Scientist: A tryptophan in a loop of the target, flanked by two cysteines, sits among residues from both antibody chains. The target is a DUF4913 domain-containing protein from Streptomycetaceae: MEEVLAVHRLLAQWAGFVAGVEDGYCWCAPEYHNDMACRDGLAEVWSALPAEPAAALRPVLDRWDARFRAATVPWPGHEEDVRWWRGRIPRLLEAEPGEPLSRGWPHGWDMMPFPRPDGVRVER

The starting antibody Fv has a heavy chain, HC, and a light chain, LC: VH: QVQLVQSEAEVKKPGSSVKVSCKASGGRVKNYDASWVRQAPGQGLEWMGGILAEVGTTNYAQKFQGRVTITADKSTSTAYMELSSLRSEDTAVYYCARIPQVGLVFENIKFAYWGQGTLVTVSS VL: DIQMTQSPSSLSASVGDRVTITCRASQSISNYLNWYQQKPGKAPKLLIYAAGYSRSGVPSRFSGSGSGTDFTLTISSLQPEDFATYYCQQSYSSPLTFGQGTKVEIK

The predicted pose of the binder on its target:
């Protein structure tokens, strides 16, 4: 019972985060990684769900996971994490008009250890 | 860029109600989550409440519970705040502040976008 | 409710001064602390979020630090355009609350 309520809350957080990423992510890279903690929590609690709730909720999780995959691209060289979502970068980053870019990155992403990949777009 | 435009200043009598609008335009704002923050003359900022427009969930500061109603219209990208039973101490500038990401609860809220403010004057 | 207490309530400083504003939460709020600048007649502007990350377009002289209950906004070399009122805001839990504000004035 408590696990079902926890999963509902974490799914709502995941859905909200994914929708935000689809719209153009506007916070720094460290905050992006902090925002993914809800999906870590989902993976940790999921195995404790009773079979019936798990079967009912799986399609919801799969839909939001698919939306996240579509809204992101692979992180170069970070695909070894069992938490596959942590190896993903938003396809769309929001920047202020006239903002200077550093190796293609907008403000708050310039600490990335590689130039902005072609699959990542910056909107001004 | 996202722009938030609020309705014009109003003069109201004690005991009446006011409804302030906040229309989002420009940019990539798809999430209609909104908060309302007021500021009495010479005073600080006070959060009144907000709406998670995707799910219709509202949350109000207890001080305003029962007097404030916050709504959103997705089709026009407009949020509304209605305050009833007005008193002279409700004289303030009312700001709309919007959140670029959808969430289930009002946690980790960063008010990135602000309307111009609407002065509501309550006098007899 | 989480009370946010700013110190000082006002200060006078000269152009070029280092200015420090503190914000104390009545309970731990982790790093869920934002700083806003507000000039007379204008809406607040988000400067710093998550205690220490600056918003795009914010001059590098603005920095934030702290976690838990004690937070600091620092302006390393005050400029004429920095005379304003500054607010901290916790986003850890509802109701969202602001500090009472710190007015920074020209000496």
């Amino acid at each position: 019972m408590e696990e079902v309520l926890a999963v509902h809350r974490l799914l709502a957080q995941w859905a909200g985060f994914v929708a935000g990423v689809e719209d153009g992510y506007c916070w720094c890279a460290p905050e992006y990684h902090n925002d993914m903690a809800c999906r870590d929590g989902l993976a940790e609690v999921w195995s404790a769900l009773p079979a019936e709730p798990a079967a009912a909720l799986r399609p919801v999780l799969d839909r939001w996971d698919a939306r996240f995959r579509a809204a992101t691209v692979p992180w170069p060289g970070h695909e070894e994490d069992v938490r596959w979502w942590r190896g993903r970068i938003p396809r769309l980053l929001e920047a202020e008009p006239g903002e200077p870019l550093s190796r293609g990155w907008p403000h708050g992403w310039d600490m990335m250890p590689f130039p902005r990949p072609d699959g990542v777009r910056v909107e001004r | 860029q996202v722009q938030l435009v609020q309705s014009e200043a109003e003069v109201k009598k004690p005991g009446s109600s006011v409804k302030v609008s906040c229309k989002a335009s420009g940019g990539r704002v798809k999430n209609y989550d909104a908060s309302w923050v007021r500021q009495a003359p010479g005073q600080g900022l006070e959060w009144m409440g907000g709406i998670l427009a995707e799910v219709g969930t509202t949350n109000y500061a207890q001080k305003f519970q029962g007097r404030v109603t916050i709504t959103a219209d997705k089709s026009t990208s407009t949020a509304y705040m209605e305050l009833s039973s007005l008193r002279s101490e409700d004289t303030a500038v009312y700001y709309c502040a919007r959140i670029p990401q959808v969430g289930l609860v009002f946690e980790n809220i960063k008010f990135a976008y602000w309307g111009q403010g609407t002065l509501v004057t309550v006098s007899s | 409710d989480i009370q946010m207490t700013q110190s000082p309530s006002s200060l006078s400083a000269s152009v070029g001064d280092r200015v420090t504003i503190t914000c104390r939460a009545s309970q731990s709020i982790s790093n869920y602390l934002n700083w806003y600048q507000q000039k007379p007649g204008k809406a607040p502007k988000l400067l710093i979020y998550a205690a220490g990350y600056s918003r795009s377009g914010v001059p590098s002289r603005f920095s934030g630090s702290g976690s838990g209950t004690d937070f600091t906004l620092t302006i390393s070399s005050l400029q004429p355009e920095d005379f304003a009122t500054y607010y901290c805001q916790q986003s850890y839990s509802s109701p969202l609350t602001f500090g009472q504000g710190t007015k920074v004035e020209i000496k």

Colleague: That is target Trp27, touched by HC Pro100 and Lys110 and by LC Leu46 and Tyr49. Numbering runs sequentially along each chain, without an antibody scheme. All structures and binding effects here are model predictions, not experimental findings. Each design is compared with the best so far, the reference.

Scientist: With L104Y and I109L in HC CDR3, does the design retain, exceed or fall short of the starting one's predicted binding?

Colleague: It exceeds it and becomes the reference. Leu104 only grazes target Ala12, whereas tyrosine lies against Ala15, Gly16, Ala19 and Trp64. Small helix residues plausibly leave room for a broad ring. Position 109 has no lasting contact either way, but the changes come together, so the credit is uncertain.

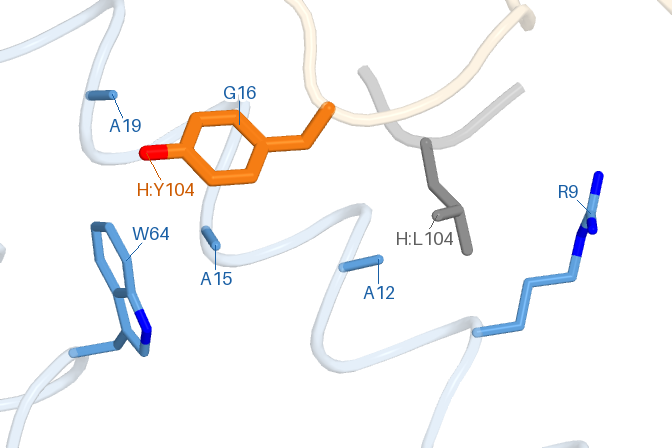
HC L104Y near target Ala15, Gly16, Ala19 and Trp64, with the old side chain gray, the new one orange and target residues blue. Each close-up shows one of several predicted models, with close polar atoms joined by dashes; the discussion ignores those that don't recur across predictions.

Scientist: Is the effect of HC Q101H, also in CDR3, positive, negative or null?

Colleague: Positive for predicted affinity, so we keep it. Glutamine touches target Gly20 and Cys26 and hydrogen-bonds to Trp27. Histidine keeps only Gly20, and HC Lys30 loses its bond to the target's Asp23 backbone. The contacts don't explain the gain.

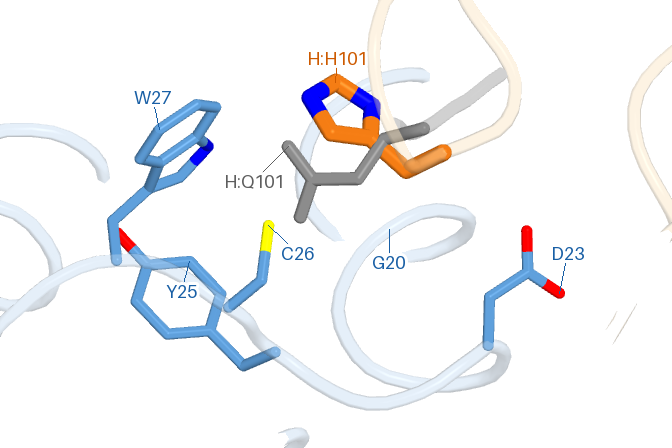
HC Q101H beside target Gly20, Cys26 and Trp27.

Scientist: Do Y53N and R55S in LC CDR2 weaken or strengthen binding?

Colleague: They weaken it in the model, so the reference stands. Tyr53 covers target Cys28 and Pro30, while asparagine reaches only Cys28. Serine gives up Arg55's salt bridge to target Glu96 and just brushes His107. Either loss could matter.

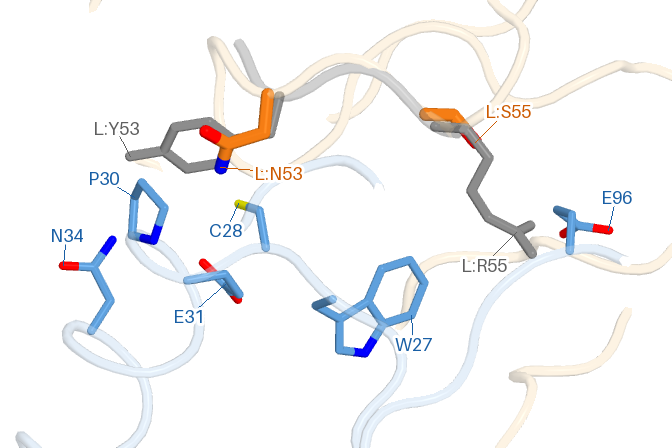
LC Y53N and R55S with target Cys28, Pro30 and Glu96.

Scientist: How do Y104E and A112P in HC CDR3 compare with the reference?

Colleague: Predicted binding falls far short. Of Tyr104's partners, target Ala12, Ala15, Gly16 and Trp64, glutamate keeps only Ala12. Pro112 and HC Ile99 settle against target Trp27, but LC Tyr49 loses target Glu31. A charge probably suits the nonpolar helix patch poorly, though proline may also distort the loop.

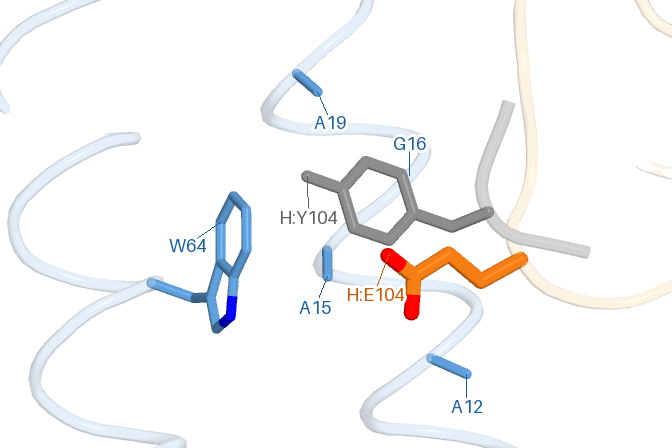
HC Y104E facing target Ala12, Ala15, Gly16 and Trp64.

Scientist: What effect does LC Y53L have on predicted affinity?

Colleague: Essentially none, and tyrosine stays. Leucine still covers target Cys28 and Pro30 and adds Glu31. Nonpolar bulk seems enough here, without a ring or hydroxyl.

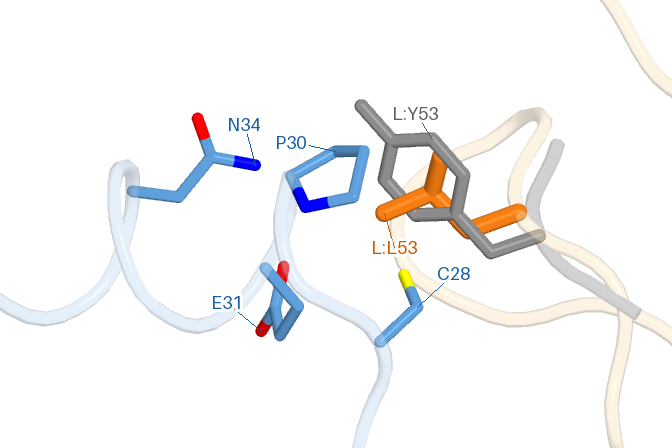
LC Y53L beside target Cys28, Pro30 and Glu31.

Scientist: Does N108S in HC CDR3 weaken or strengthen binding?

Colleague: It is predicted to weaken it greatly. Asn108 hydrogen-bonds to target Glu31, but serine finds no stable partner, and neighbouring HC Glu107 loses its bond to target Gln13. Serine is probably too short to reach.

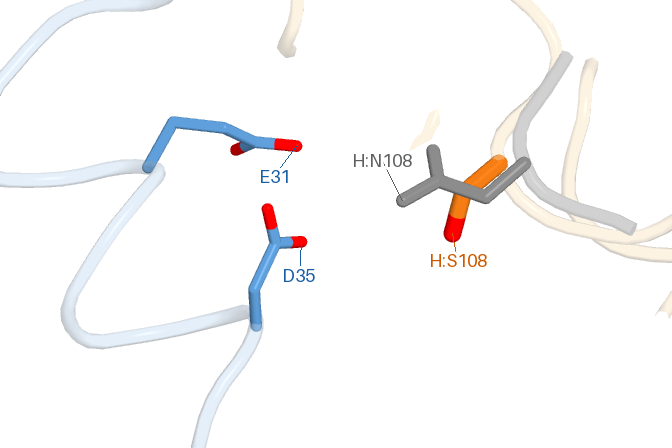
HC N108S near target Glu31 and Asp35.

Scientist: Does Y113N, at the end of HC CDR3, retain the reference's binding?

Colleague: It falls short in the prediction. Tyrosine only skims target Glu94, and asparagine has no lasting contact. HC Ala112 even gains contact with target Trp27, and LC Ser54 a hydrogen bond to target His107. That leaves the drop unexplained, though the ring may support the loop.

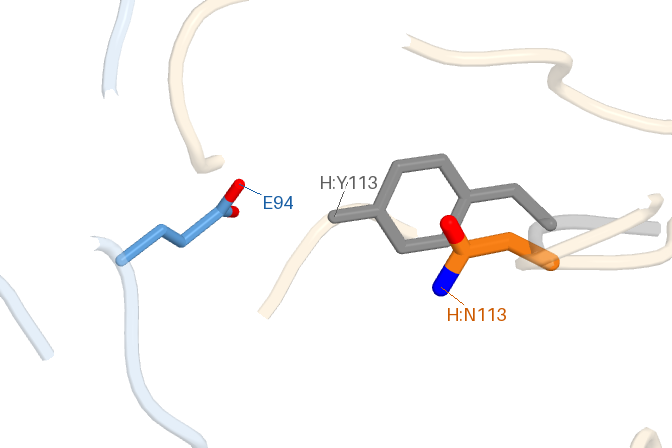
HC Y113N near target Glu94.

Scientist: Is HC K110F, in CDR3, positive, negative or null?

Colleague: Strongly negative for predicted affinity. Lysine lies along target Trp27 and forms a salt bridge with Glu31, suiting both the ring and the acid. Phenylalanine cannot supply that charge, but its placement is too uncertain to describe new contacts.

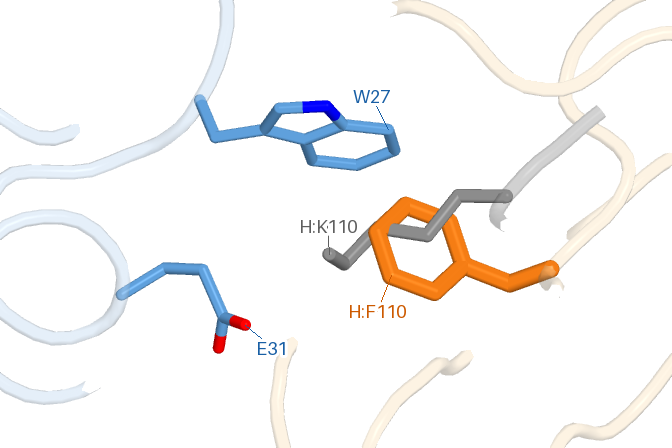
HC K110F with target Trp27 and Glu31.

Scientist: Do LC Y53I and S54L weaken or strengthen binding?

Colleague: Modelled binding weakens sharply. Isoleucine keeps tyrosine's contacts with target Cys28 and Pro30. Ser54's backbone hydrogen-bonds to target His107, and Leu54 loses that contact, perhaps because its bulk shifts the loop. That makes position 54 a suspect, although neither change appears alone.

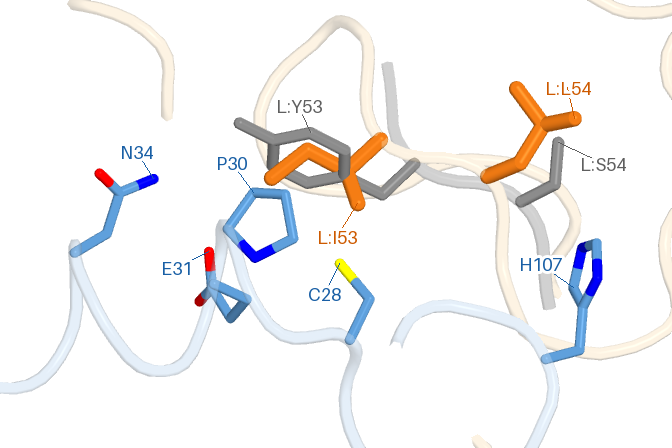
LC Y53I and S54L near target Cys28, Pro30 and His107.

Scientist: Where does S56D, in LC CDR2, stand against the reference?

Colleague: Far short of its predicted binding. Serine hydrogen-bonds to target Glu99 and touches His107. Aspartate instead sits against Glu96 and Glu99, so a hydrogen bond probably gives way to repulsion between acids.

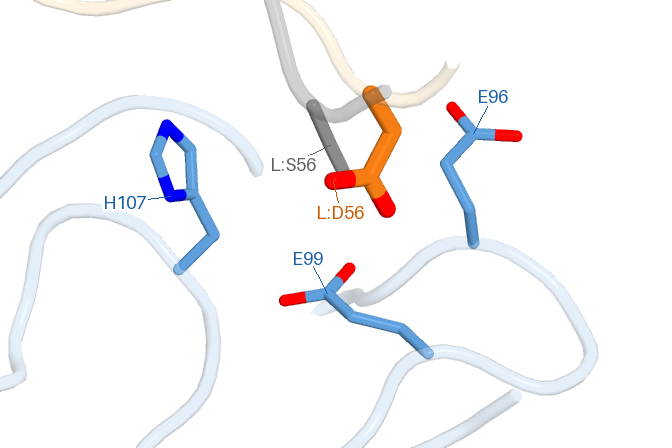
LC S56D among target Glu96, Glu99 and His107.

Scientist: What is the effect of LC Y32K, in CDR1, together with LC Y53F?

Colleague: Positive for predicted affinity, and both enter the reference. Tyr32 has no stable contact, while lysine lightly touches target Glu31. Phe53 keeps target Cys28 and Pro30 and adds Glu31, though HC Asn108 loses its bond to that glutamate. Positive charge near an acid may help, as may the ring's extra contact, but we can't separate them.

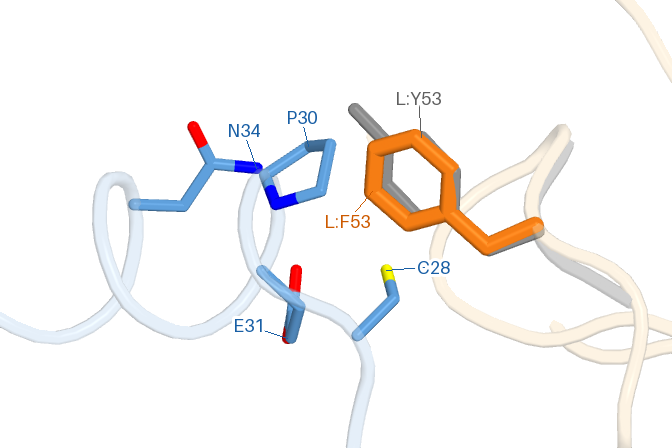
LC Y53F against target Cys28, Pro30 and Glu31.

Scientist: Does V105P in HC CDR3 weaken or strengthen binding?

Colleague: It weakens predicted binding greatly. Valine rests on target Ala12, and proline loses that contact. HC Asn108 regains its bond to target Glu31, but HC Tyr104 loses target Ala15, Gly16 and Ala19. Proline's constrained backbone probably pulls its neighbour off the helix.

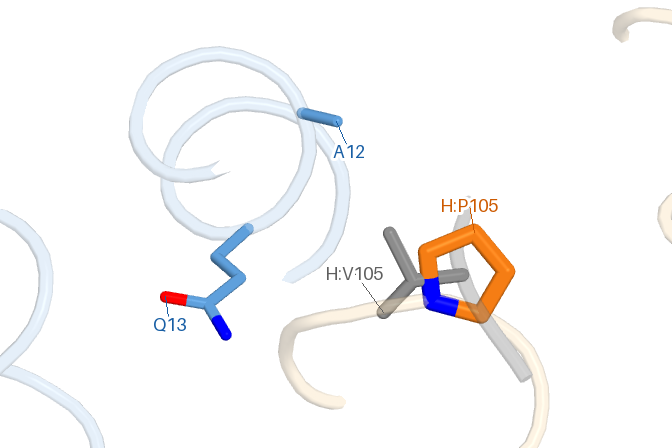
HC V105P near target Ala12 and Gln13.

Scientist: Does HC H101F exceed, retain or fall short of the reference's binding?

Colleague: It falls short, as computed. Phenylalanine keeps histidine's contact with target Gly20 and adds Trp27, while HC Tyr104 loses target Ala19. Those shifts don't clearly account for it. A smaller, polar ring may fit better here.

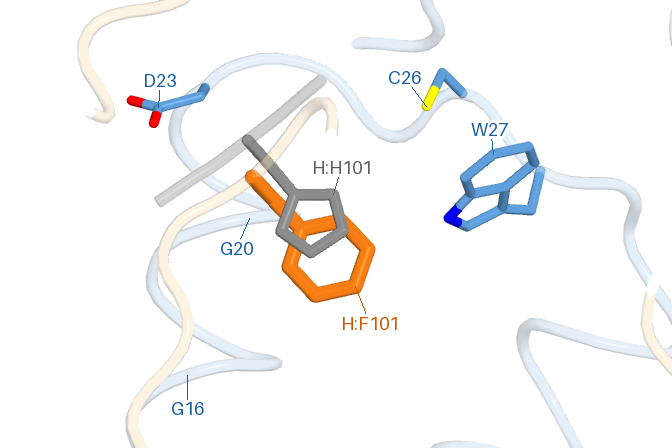
HC H101F beside target Gly20 and Trp27.

Scientist: And the effect of R28K in HC CDR1?

Colleague: Null, or nearly so, for predicted affinity, and arginine stays. Lysine keeps the salt bridge to target Glu123 but loses the hydrogen bond to the Asp23 backbone, which therefore seems dispensable.

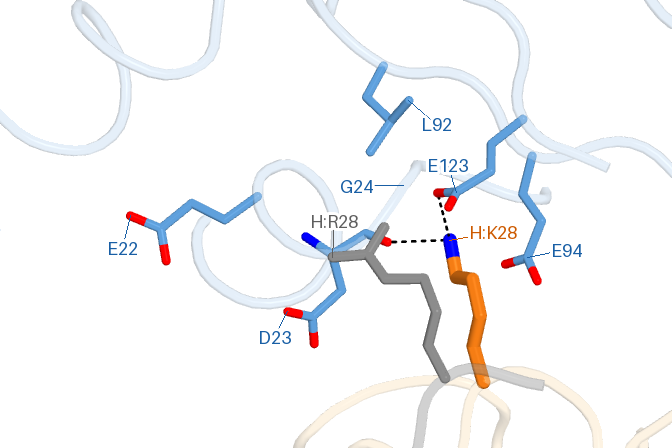
HC R28K near target Asp23 and Glu123.

Scientist: Do HC N108I and K110R weaken or strengthen binding?

Colleague: They are expected to weaken it considerably. In this reference Asn108 hydrogen-bonds to target Asp35, which isoleucine merely grazes. Arg110 keeps target Trp27 and Glu31 and adds a salt bridge to Asp35. However, HC Glu107 loses target Gln13, and LC Phe53 loses target Glu31. The earlier serine result points toward position 108, but arginine may share the blame.

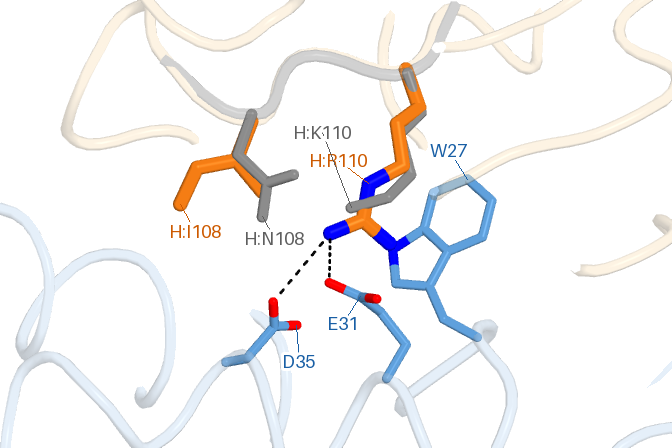
HC N108I and K110R with target Trp27, Glu31 and Asp35.

Scientist: How does I99N in HC CDR3 compare with the reference?

Colleague: It exceeds it in predicted binding and takes its place. Isoleucine has no lasting contact, and asparagine only brushes target Trp27. HC His101, though, gains target Tyr25 and Cys26, including a hydrogen bond to the Cys26 backbone, while HC Tyr104 loses target Ala19. The benefit looks indirect, through better seating of the loop.

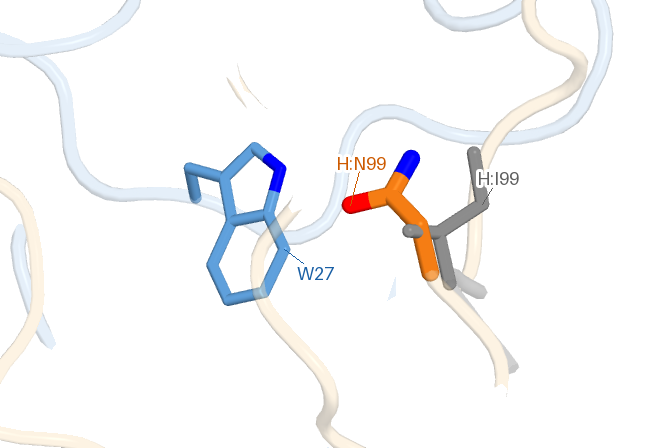
HC I99N near target Trp27.

Scientist: Is HC R28V positive, negative or null?

Colleague: About null for predicted affinity, so the reference stands. Arginine here forms salt bridges with target Glu94 and Glu123 and bonds to the Asp23 backbone. Valine just skims Asp23. Those charge pairs apparently add little, perhaps because water competes for them.

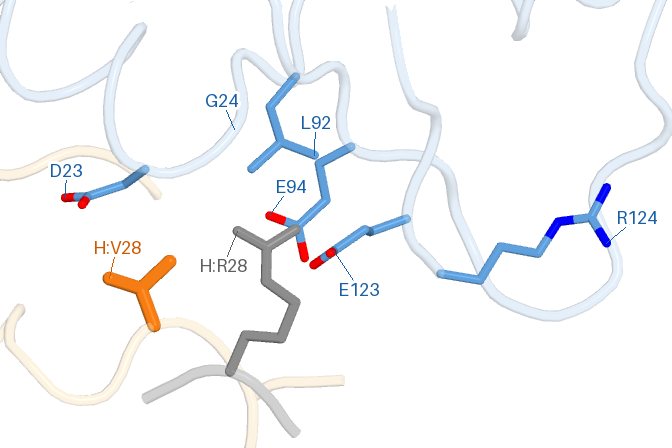
HC R28V near target Asp23, Glu94 and Glu123.

Scientist: Which design is best overall?

Colleague: The one carrying HC I99N, Q101H, L104Y and I109L with LC Y32K and Y53F. Its predicted binding is far better than the start's, and its interface is modelled with confidence: VH: QVQLVQSEAEVKKPGSSVKVSCKASGGRVKNYDASWVRQAPGQGLEWMGGILAEVGTTNYAQKFQGRVTITADKSTSTAYMELSSLRSEDTAVYYCARNPHVGYVFENLKFAYWGQGTLVTVSS VL: DIQMTQSPSSLSASVGDRVTITCRASQSISNKLNWYQQKPGKAPKLLIYAAGFSRSGVPSRFSGSGSGTDFTLTISSLQPEDFATYYCQQSYSSPLTFGQGTKVEIK

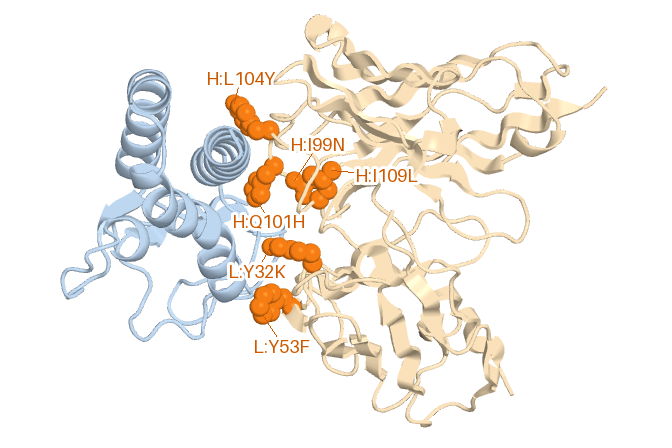
The final complex, with the target pale blue, the binder pale orange and side chains that differ from the start as orange spheres.

Scientist: So what does this target want from a binder?

Colleague: The predictions favor keeping target Trp27 surrounded by HC Pro100, His101 and Lys110 and LC Leu46 and Tyr49, with asparagine at HC 99 apparently helping to seat the histidine. On the target helix bearing Ala12 and Gly16, they favor a broad ring at HC 104 with valine beside it. Target Glu31 and Asp35 suit lysine at HC 110 and asparagine at HC 108.

In the LC, they favor nonpolar bulk at 53 over target Cys28 and Pro30, serines at 54 and 56 near target His107 and Glu99, and possibly Arg55 opposite target Glu96. HC 28 is tolerant despite its salt bridges, whereas HC Tyr113 is worth keeping despite its slight contact.

They disfavor acid at LC 56 and probably HC 104, proline at HC 105, serine at HC 108, and phenylalanine at HC 101 or 110.